# Side-chain chemistry of a nanobody against a WGR domain-containing protein

How do you bind a surface where charged side chains sit among hydrophobic ones and exposed backbone? Each polar group a binder covers gives up water and needs a partner in return, while the nonpolar patches need a close fit. That was the problem for this 123-residue nanobody, whose target was a WGR domain-containing protein from Alphaproteobacteria. All structures and binding effects here were predicted by computer, and none was measured in a lab.

Target sequence: MDILISYDIADGNPDAHEPLLTAAEKEGLLYVWKGANYVNRLPNTTLWGIFDSAEAANEAFDRALKKVGRDLGYTVKLEKRATTPMGSSLVTSDTRKKPETR

Starting nanobody: EVQLLESGGGEVQPGGSLRLSCAASGFTFSPNPMSWYRQAPGKQREWVSVIFPAGSAYYAESVKGRFTISRDNAKNTLYLQMSSLRAEDTAVYYCAKPKALAVRPDDTEGYYWGQGTLVTVKP

Folding the sequences together gives this model.
Amino acid sequence: MDILISYDIADGNPDAHEPLLTAAEKEGLLYVWKGANYVNRLPNTTLWGIFDSAEAANEAFDRALKKVGRDLGYTVKLEKRATTPMGSSLVTSDTRKKPETR
Amino acid sequence: EVQLLESGGGEVQPGGSLRLSCAASGFTFSPNPMSWYRQAPGKQREWVSVIFPAGSAYYAESVKGRFTISRDNAKNTLYLQMSSLRAEDTAVYYCAKPKALAVRPDDTEGYYWGQGTLVTVKP
Repeated sequence: MDILISYDIADGNPDAHEPLLTAAEKEGLLYVWKGANYVNRLPNTTLWGIFDSAEAANEAFDRALKKVGRDLGYTVKLEKRATTPMGSSLVTSDTRKKPETR
Repeated sequence: EVQLLESGGGEVQPGGSLRLSCAASGFTFSPNPMSWYRQAPGKQREWVSVIFPAGSAYYAESVKGRFTISRDNAKNTLYLQMSSLRAEDTAVYYCAKPKALAVRPDDTEGYYWGQGTLVTVKP
């Protein structure tokens, strides 16, 4: 099922926000959503992916957090997280582009 | 150019095992999620499994517990270990690479495909 995660993490030095996007992508949590014609950047603290459950998505997120903490040398603190199955989805973004060959 | 070459298909008895391989070239393998699909005669191509760069793997319900996807980034190779095979697993199996980030499993035009390898589970 499609799962959406909204989260806040504590500020730290070095910054953990951008590395978290990279680590999460490697777990199947994505910061972009592909519509029919465009790949849309989601809000900065929003990820989505296809998982068996919200719990499975949270486990993927937790692995990504731990990876970032190991890389940066400190525990990245999760301040808030909301995880829910997605229903019908409408995505509006000022940051869009056509799908590209990777 | 993206090339995906499947191998390892063949005939097997029910309950048997096979290991499929997919040799990938023409792109940087390690940052891409890689998938297996299958197509039985007269049916639409269906998603079987995906493995993400960090090693996390997900499966269609019909194969969960019986199939294991894996990857070797040093060899640019994707694998599917199939066990406890059933007649309904008979299909052509395809290796797949998404054309872009966030391509969904049901968007088959959003993938590059191999030529496939036939798996036949004898009745």

Numbering is sequential along each chain and follows no antibody scheme. Each variant was built on the best design so far, called the parent, and compared with it.

## P53D

Predicted affinity following P53D turned out lower. Pro53, in the binder's CDR2 loop, had rested against target Lys26, and the variant could not be placed reliably. Aspartate beside lysine sounds attractive, but that lysine lies between two glutamates, so repulsion or the loss of proline's rigidity may have outweighed any attraction.

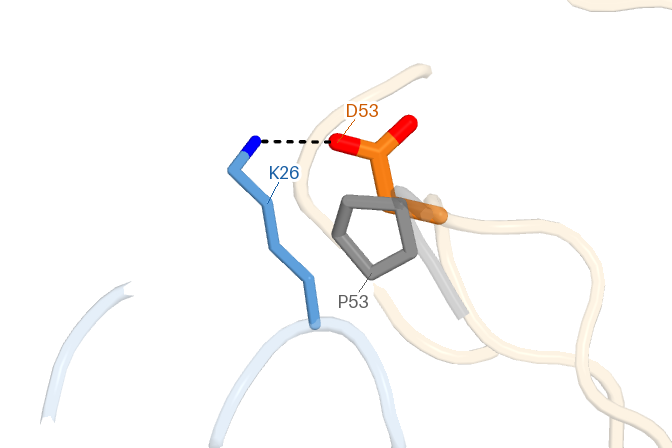
P53D beside target Lys26, with the old side chain gray, the new one orange and the target residue blue. Only one of the repeated predictions is pictured each time, with dashes for its possible hydrogen bonds; the description keeps to bonds found in a majority of the models.

## R104A+Y112R

The modeled pair R104A+Y112R appeared to impair binding. In CDR3, Arg104 had formed a salt bridge with target Asp2, and Tyr112 had leaned on target Thr101. No dependable complex emerged, and either the lost charge pair or the replaced ring could have been responsible.

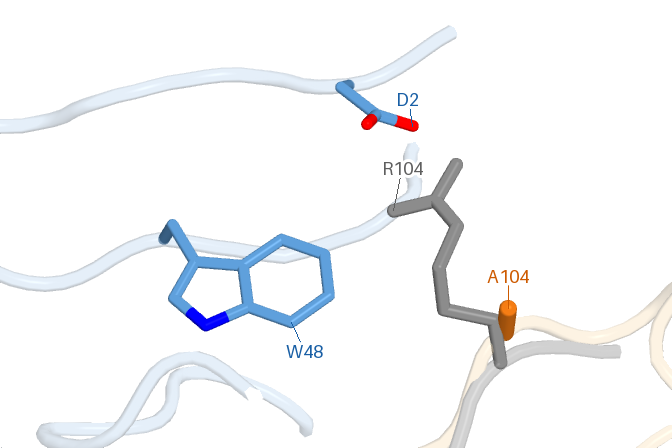
R104A, overlaid on the parent's pose, with target Asp2 and Trp48.

## F52L+Y112F

The F52L+Y112F variant was predicted to engage the target less strongly than the parent. Binder Phe52 had covered target Glu27 and Gly28, while binder Tyr112 touched target Thr101. One mutation removed a flat ring and the other a hydroxyl. Their effects could not be separated, and the resulting geometry was uncertain.

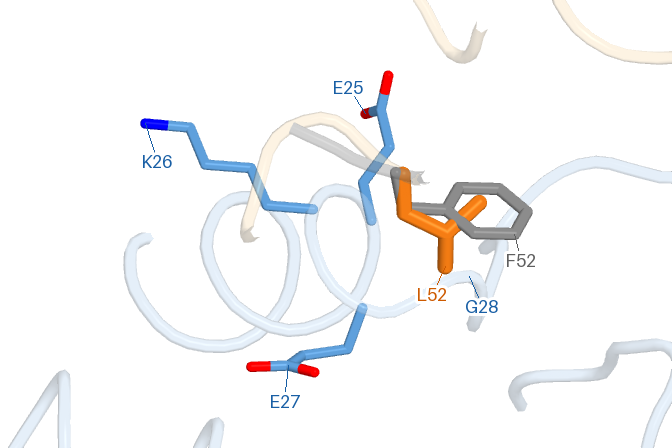
F52L, superimposed on the parent's pose, near target Glu25, Lys26, Glu27 and Gly28.

## K97E

When K97E went into the binder, computed affinity fell. Lys97, at the base of CDR3, had donated a hydrogen bond to the backbone of target Arg102. A carboxylate cannot do that, which may explain why the variant found no clear binding mode.

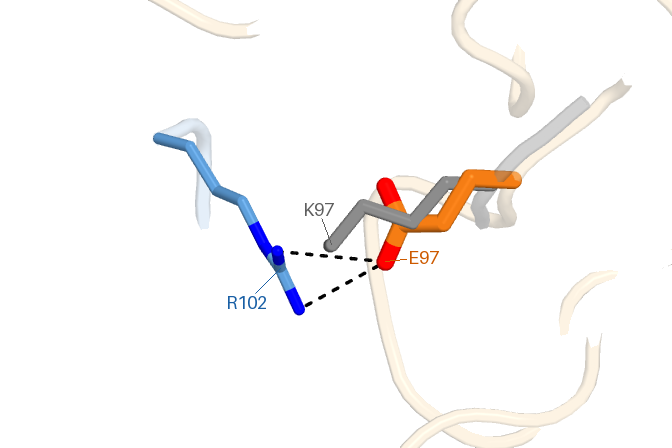
K97E next to target Arg102.

## Y58S+A102G

In the computational screen, Y58S+A102G was predicted to strengthen binding, and it became the parent. In CDR2, Tyr58 had hydrogen-bonded to the backbone of target Glu27 and touched target Phe51. Ser58 kept the Phe51 contact, lay against target Ile50 and bonded to that residue's backbone instead. In CDR3, Ala102 had touched target Val32, whereas Gly102 made a backbone-to-backbone hydrogen bond with target Lys34.

Elsewhere, binder Trp47 reached target Ile50, and binder Tyr59 and Lys64 gained contacts with target Asp52, although binder Ser56 lost its bond to target Glu27. Smaller residues plausibly let the nanobody settle closer, but neither mutation was tested alone.

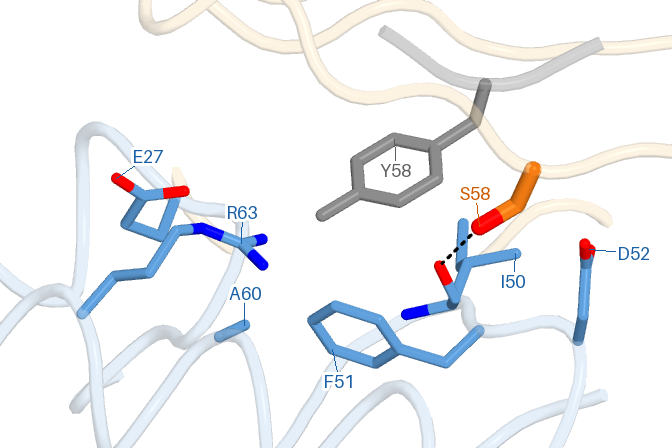
Y58S among target Glu27, Ile50, Phe51 and Asp52.

## R104S

Grafting R104S onto the new parent greatly loosened its predicted grip. In this parent, binder Arg104 lay against target Trp33 and Trp48 and hydrogen-bonded to the backbone of target Lys34. Arginine's long chain and flat, cationic tip suit aromatic neighbors. Serine was probably too short to substitute, and no trustworthy pose resulted.

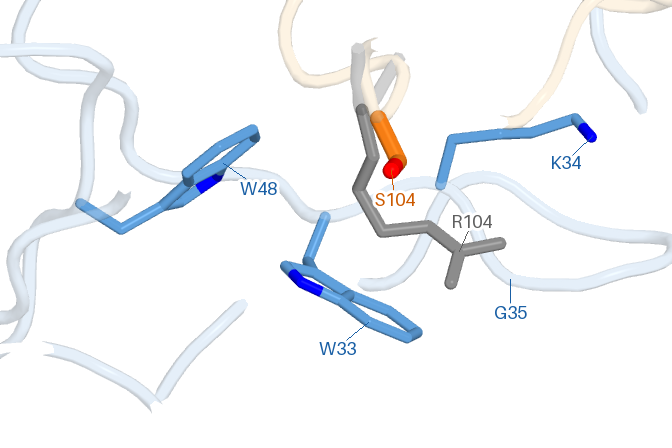
R104S, laid onto the parent's pose, with target Trp33, Lys34 and Trp48.

## Y59K

Computed affinity following Y59K was essentially unchanged, so the parent stayed. Binder position 59 bonded to target Asp52 through its backbone, which lysine supplied just as tyrosine had. Binder Ser56 also regained its hydrogen bond to target Glu27, without evident benefit.

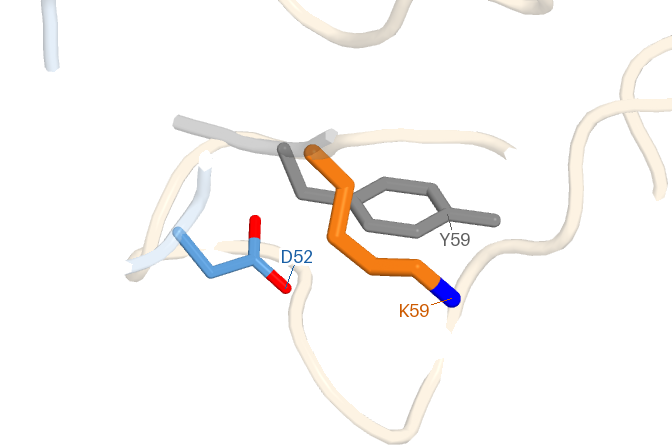
Y59K beside target Asp52.

## N32F

Modeled next was N32F, which appeared to impair binding severely. Asn32, in CDR1, had only grazed target Arg102, so its contacts did not explain the size of the loss. The variant had no reliable placement; perhaps the bulky ring disturbed the binder's neighboring loops.

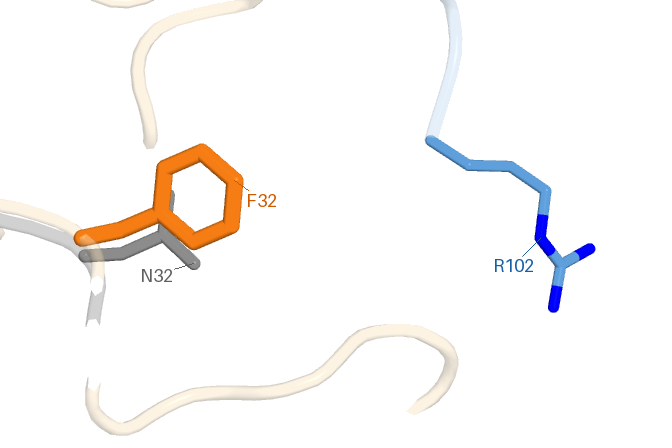
N32F near target Arg102.

## A100R+Y112D

The A100R+Y112D variant was expected to engage the target far less strongly than the parent. Binder Ala100 had sat against target Pro99, and binder Tyr112 had by then been hydrogen-bonding to target Thr101. No convincing complex formed. Crowding by arginine, loss of tyrosine's reach, or both could have been the cause.

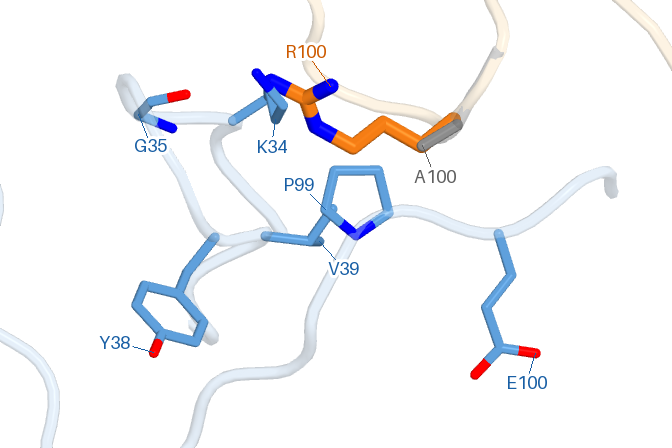
A100R, overlaid on the parent's pose, with target residues including Val39, Pro99 and Glu100.

## F52Y

With F52Y in the binder, predicted affinity rose, and the mutation was carried forward. The ring still covered target Glu27 and Gly28, and Tyr52 added a hydrogen bond to the backbone of target Ile50. Binder Ser58 switched its hydrogen bond from that backbone to target Asp52, while binder Tyr112 lost its bond to target Thr101. The likely advantage was a polar anchor added without giving up the ring's fit.

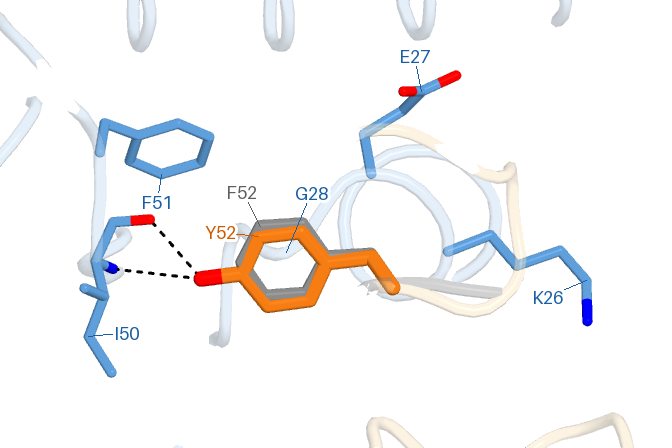
F52Y with target Glu27, Gly28, Ile50 and Phe51.

## S56N

S56N was predicted to strengthen binding and joined the parent. Binder Ser56 had been only brushing target Glu27 and Arg63. Asn56 settled against Glu27 and hydrogen-bonded to its backbone, suggesting that the longer amide spanned a gap that serine bridged poorly.

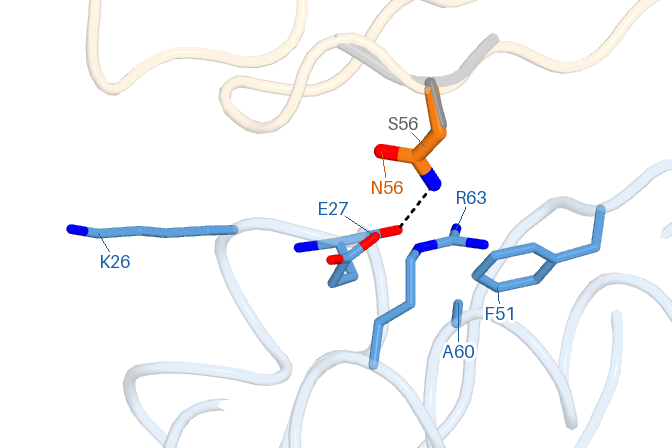
S56N near target Lys26, Glu27 and Arg63.

## T108L

Adding T108L to the parent left its modeled grip about the same, and the mutation was not kept. Neither threonine nor leucine at this CDR3 position made a lasting contact with the target, so the extra hydrophobic surface presumably had nothing to bury against.

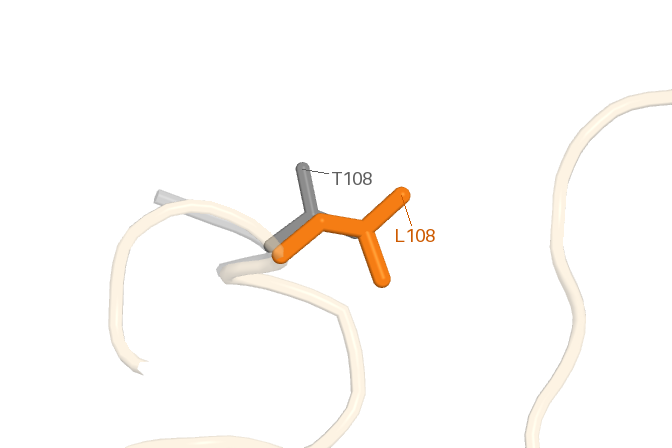
T108L, with no target residue close enough to draw.

## P105G

Predicted affinity following P105G came out lower. Binder Pro105 had pressed against target Ile50, which glycine hardly reached. Binder Ser58 also lost its packing with Ile50 and a hydrogen bond to target Asp52, although binder Tyr52 picked up target Phe51. Proline probably supplied both a nonpolar surface and a restraint on CDR3.

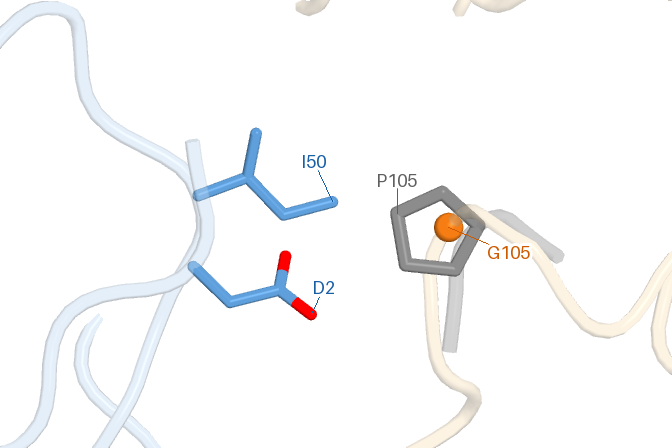
P105G beside target Asp2 and Ile50.

## Y59I+V103I

As modeled, Y59I+V103I appeared to leave binding unaffected, and the parent was retained. Binder Ile59 preserved the backbone bond to target Asp52, and binder Ile103 touched target Lys34 as valine had. Binder Lys64 stopped packing against target Asp52, with no apparent net cost.

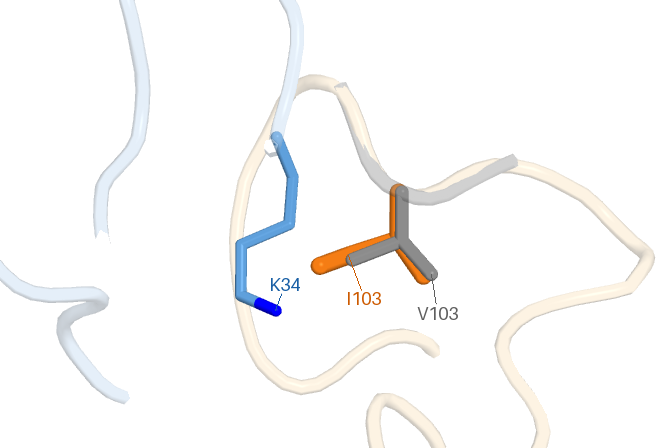
V103I next to target Lys34.

## A54R

The A54R variant was computed to hold the target less strongly than the parent. Like alanine, binder Arg54 made a backbone-to-backbone bond with target Lys26 and touched both Lys26 and Glu27. It even added a salt bridge to that glutamate, so the contacts did not account for the decline. Desolvating and ordering a long side chain may have cost more than the ion pair returned.

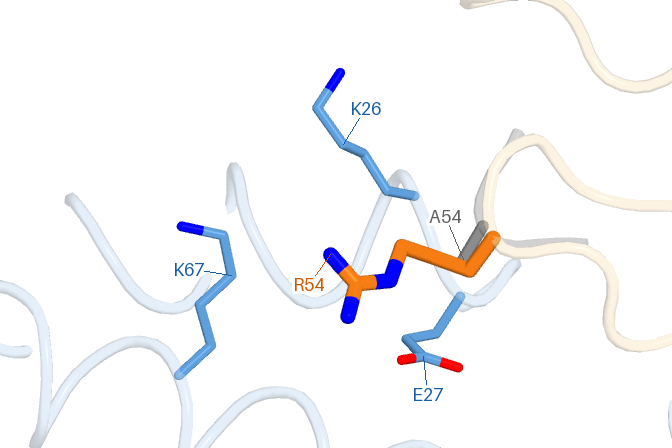
A54R with target Lys26, Glu27 and Lys67.

## D107N

When D107N was put into the binder, expected affinity dropped. Asp107 in CDR3 had formed a salt bridge with target Lys34, whereas asparagine scarcely met it. Binder Leu101 also lost contact with target Tyr31. Since aspartate and asparagine are nearly the same size, the missing charge was the likely cause.

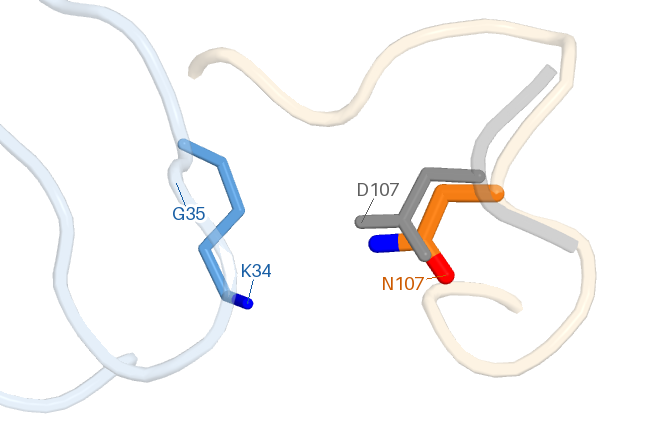
D107N near target Lys34 and Gly35.

## Y52D

In the screen, Y52D was predicted to weaken binding sharply. Binder Tyr52 had covered target Glu27 and Gly28 while bonding to the backbone of target Ile50, and the variant could not be positioned with any certainty. Aspartate removed the ring and probably put a negative charge uncomfortably close to that glutamate.

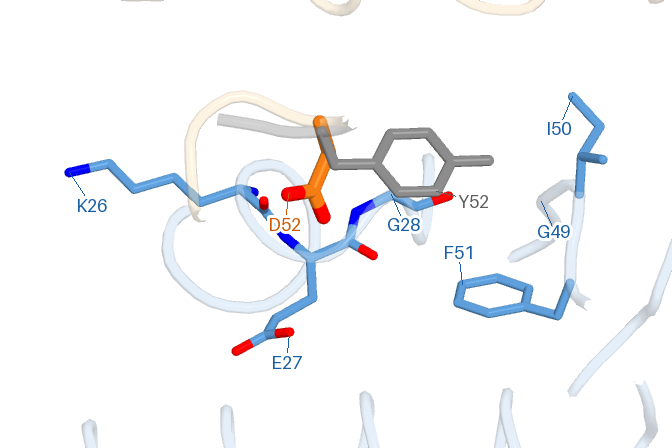
Y52D, superimposed on the parent's pose, with target Glu27, Gly28 and Ile50.

## Y52W

Grafting Y52W onto the parent loosened its predicted grip by a large margin. Binder Trp52 still covered target Glu27 and Gly28 and also reached target Leu30, but it lacked tyrosine's bond to the target Ile50 backbone. Binder Ser58 returned to that backbone and gave up its bonds to target Asp52, while binder Leu101 lost target Tyr31. A missing hydroxyl seemed only part of the explanation, as the larger ring may also have shifted the surrounding interface.

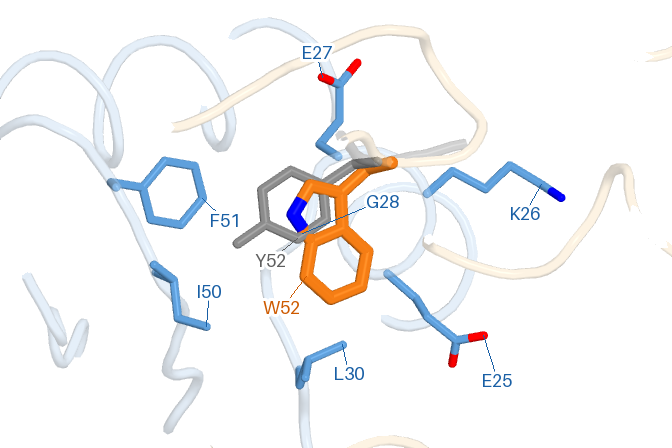
Y52W among target Glu27, Gly28, Leu30 and Ile50.

## Y59N

Computed affinity following Y59N stayed about level, and the mutation was not adopted. Binder Asn59 made the same backbone hydrogen bond to target Asp52 as tyrosine, lysine and isoleucine had, which suggested that the side chain mattered little.

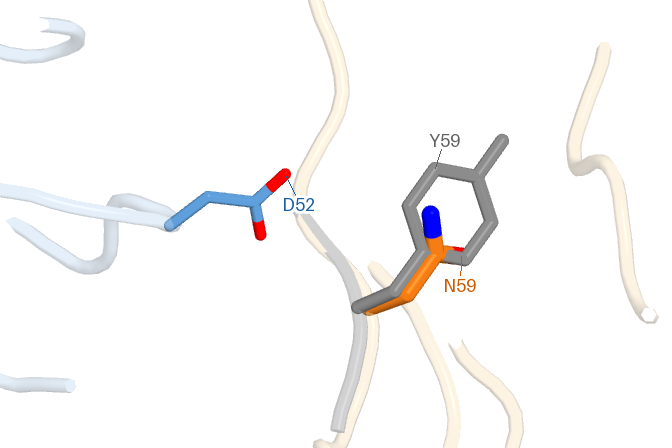
Y59N beside target Asp52.

## The design with F52Y+S56N+Y58S+A102G

The best design overall carried F52Y+S56N+Y58S+A102G. It was predicted to bind far better than the starting nanobody, and its interface was modeled with confidence.

Final sequence: EVQLLESGGGEVQPGGSLRLSCAASGFTFSPNPMSWYRQAPGKQREWVSVIYPAGNASYAESVKGRFTISRDNAKNTLYLQMSSLRAEDTAVYYCAKPKALGVRPDDTEGYYWGQGTLVTVKP

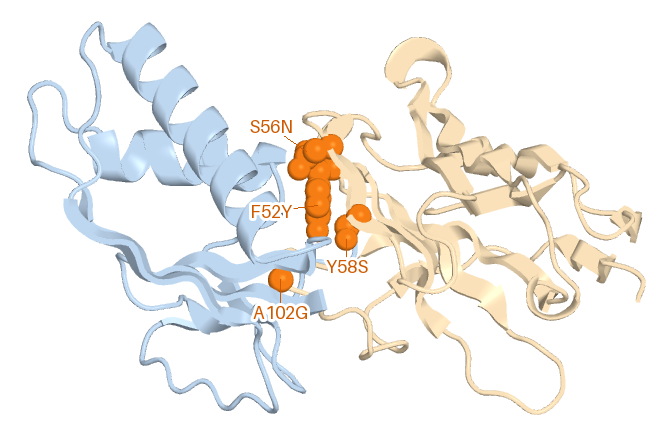
The whole final complex, with the target pale blue, the binder pale orange and the side chains that differ from the start as orange spheres.

## What the target wants from a binder

In CDR2, the predictions favored closely fitted side chains that hydrogen-bond to the target's backbone. Binder position 52 did best with tyrosine, which covered target Glu27 and Gly28 and bonded to target Ile50. Position 56 preferred asparagine to serine, and the compact Pro53 and Ala54 suited the helix around target Lys26. Binder Ser58 and, in CDR3, Gly102 were favored as a pair.

In CDR3, the predictions favored Arg104 against target Trp33 and Trp48, Pro105 on target Ile50, and the negative charge of Asp107 opposite target Lys34. Binder Leu101 and the framework residues Trp47 and Lys64 also made contacts, but were never varied. Binder position 59, which worked through its backbone, tolerated very different side chains, and the mutations tried at 103 and 108 also appeared neutral.

The predictions argued against acidic residues at binder positions 52, 53 and 97, against the bulkier replacements tried at 32, 52 and 54, and against shrinking 104 or 105 or neutralizing 107. Ala100 and Tyr112 were changed only within unfavorable pairs, so keeping them would be a precaution. An extra contact was no guarantee of better predicted binding: the favored single mutations were modest in size and added a hydrogen bond to the target's backbone.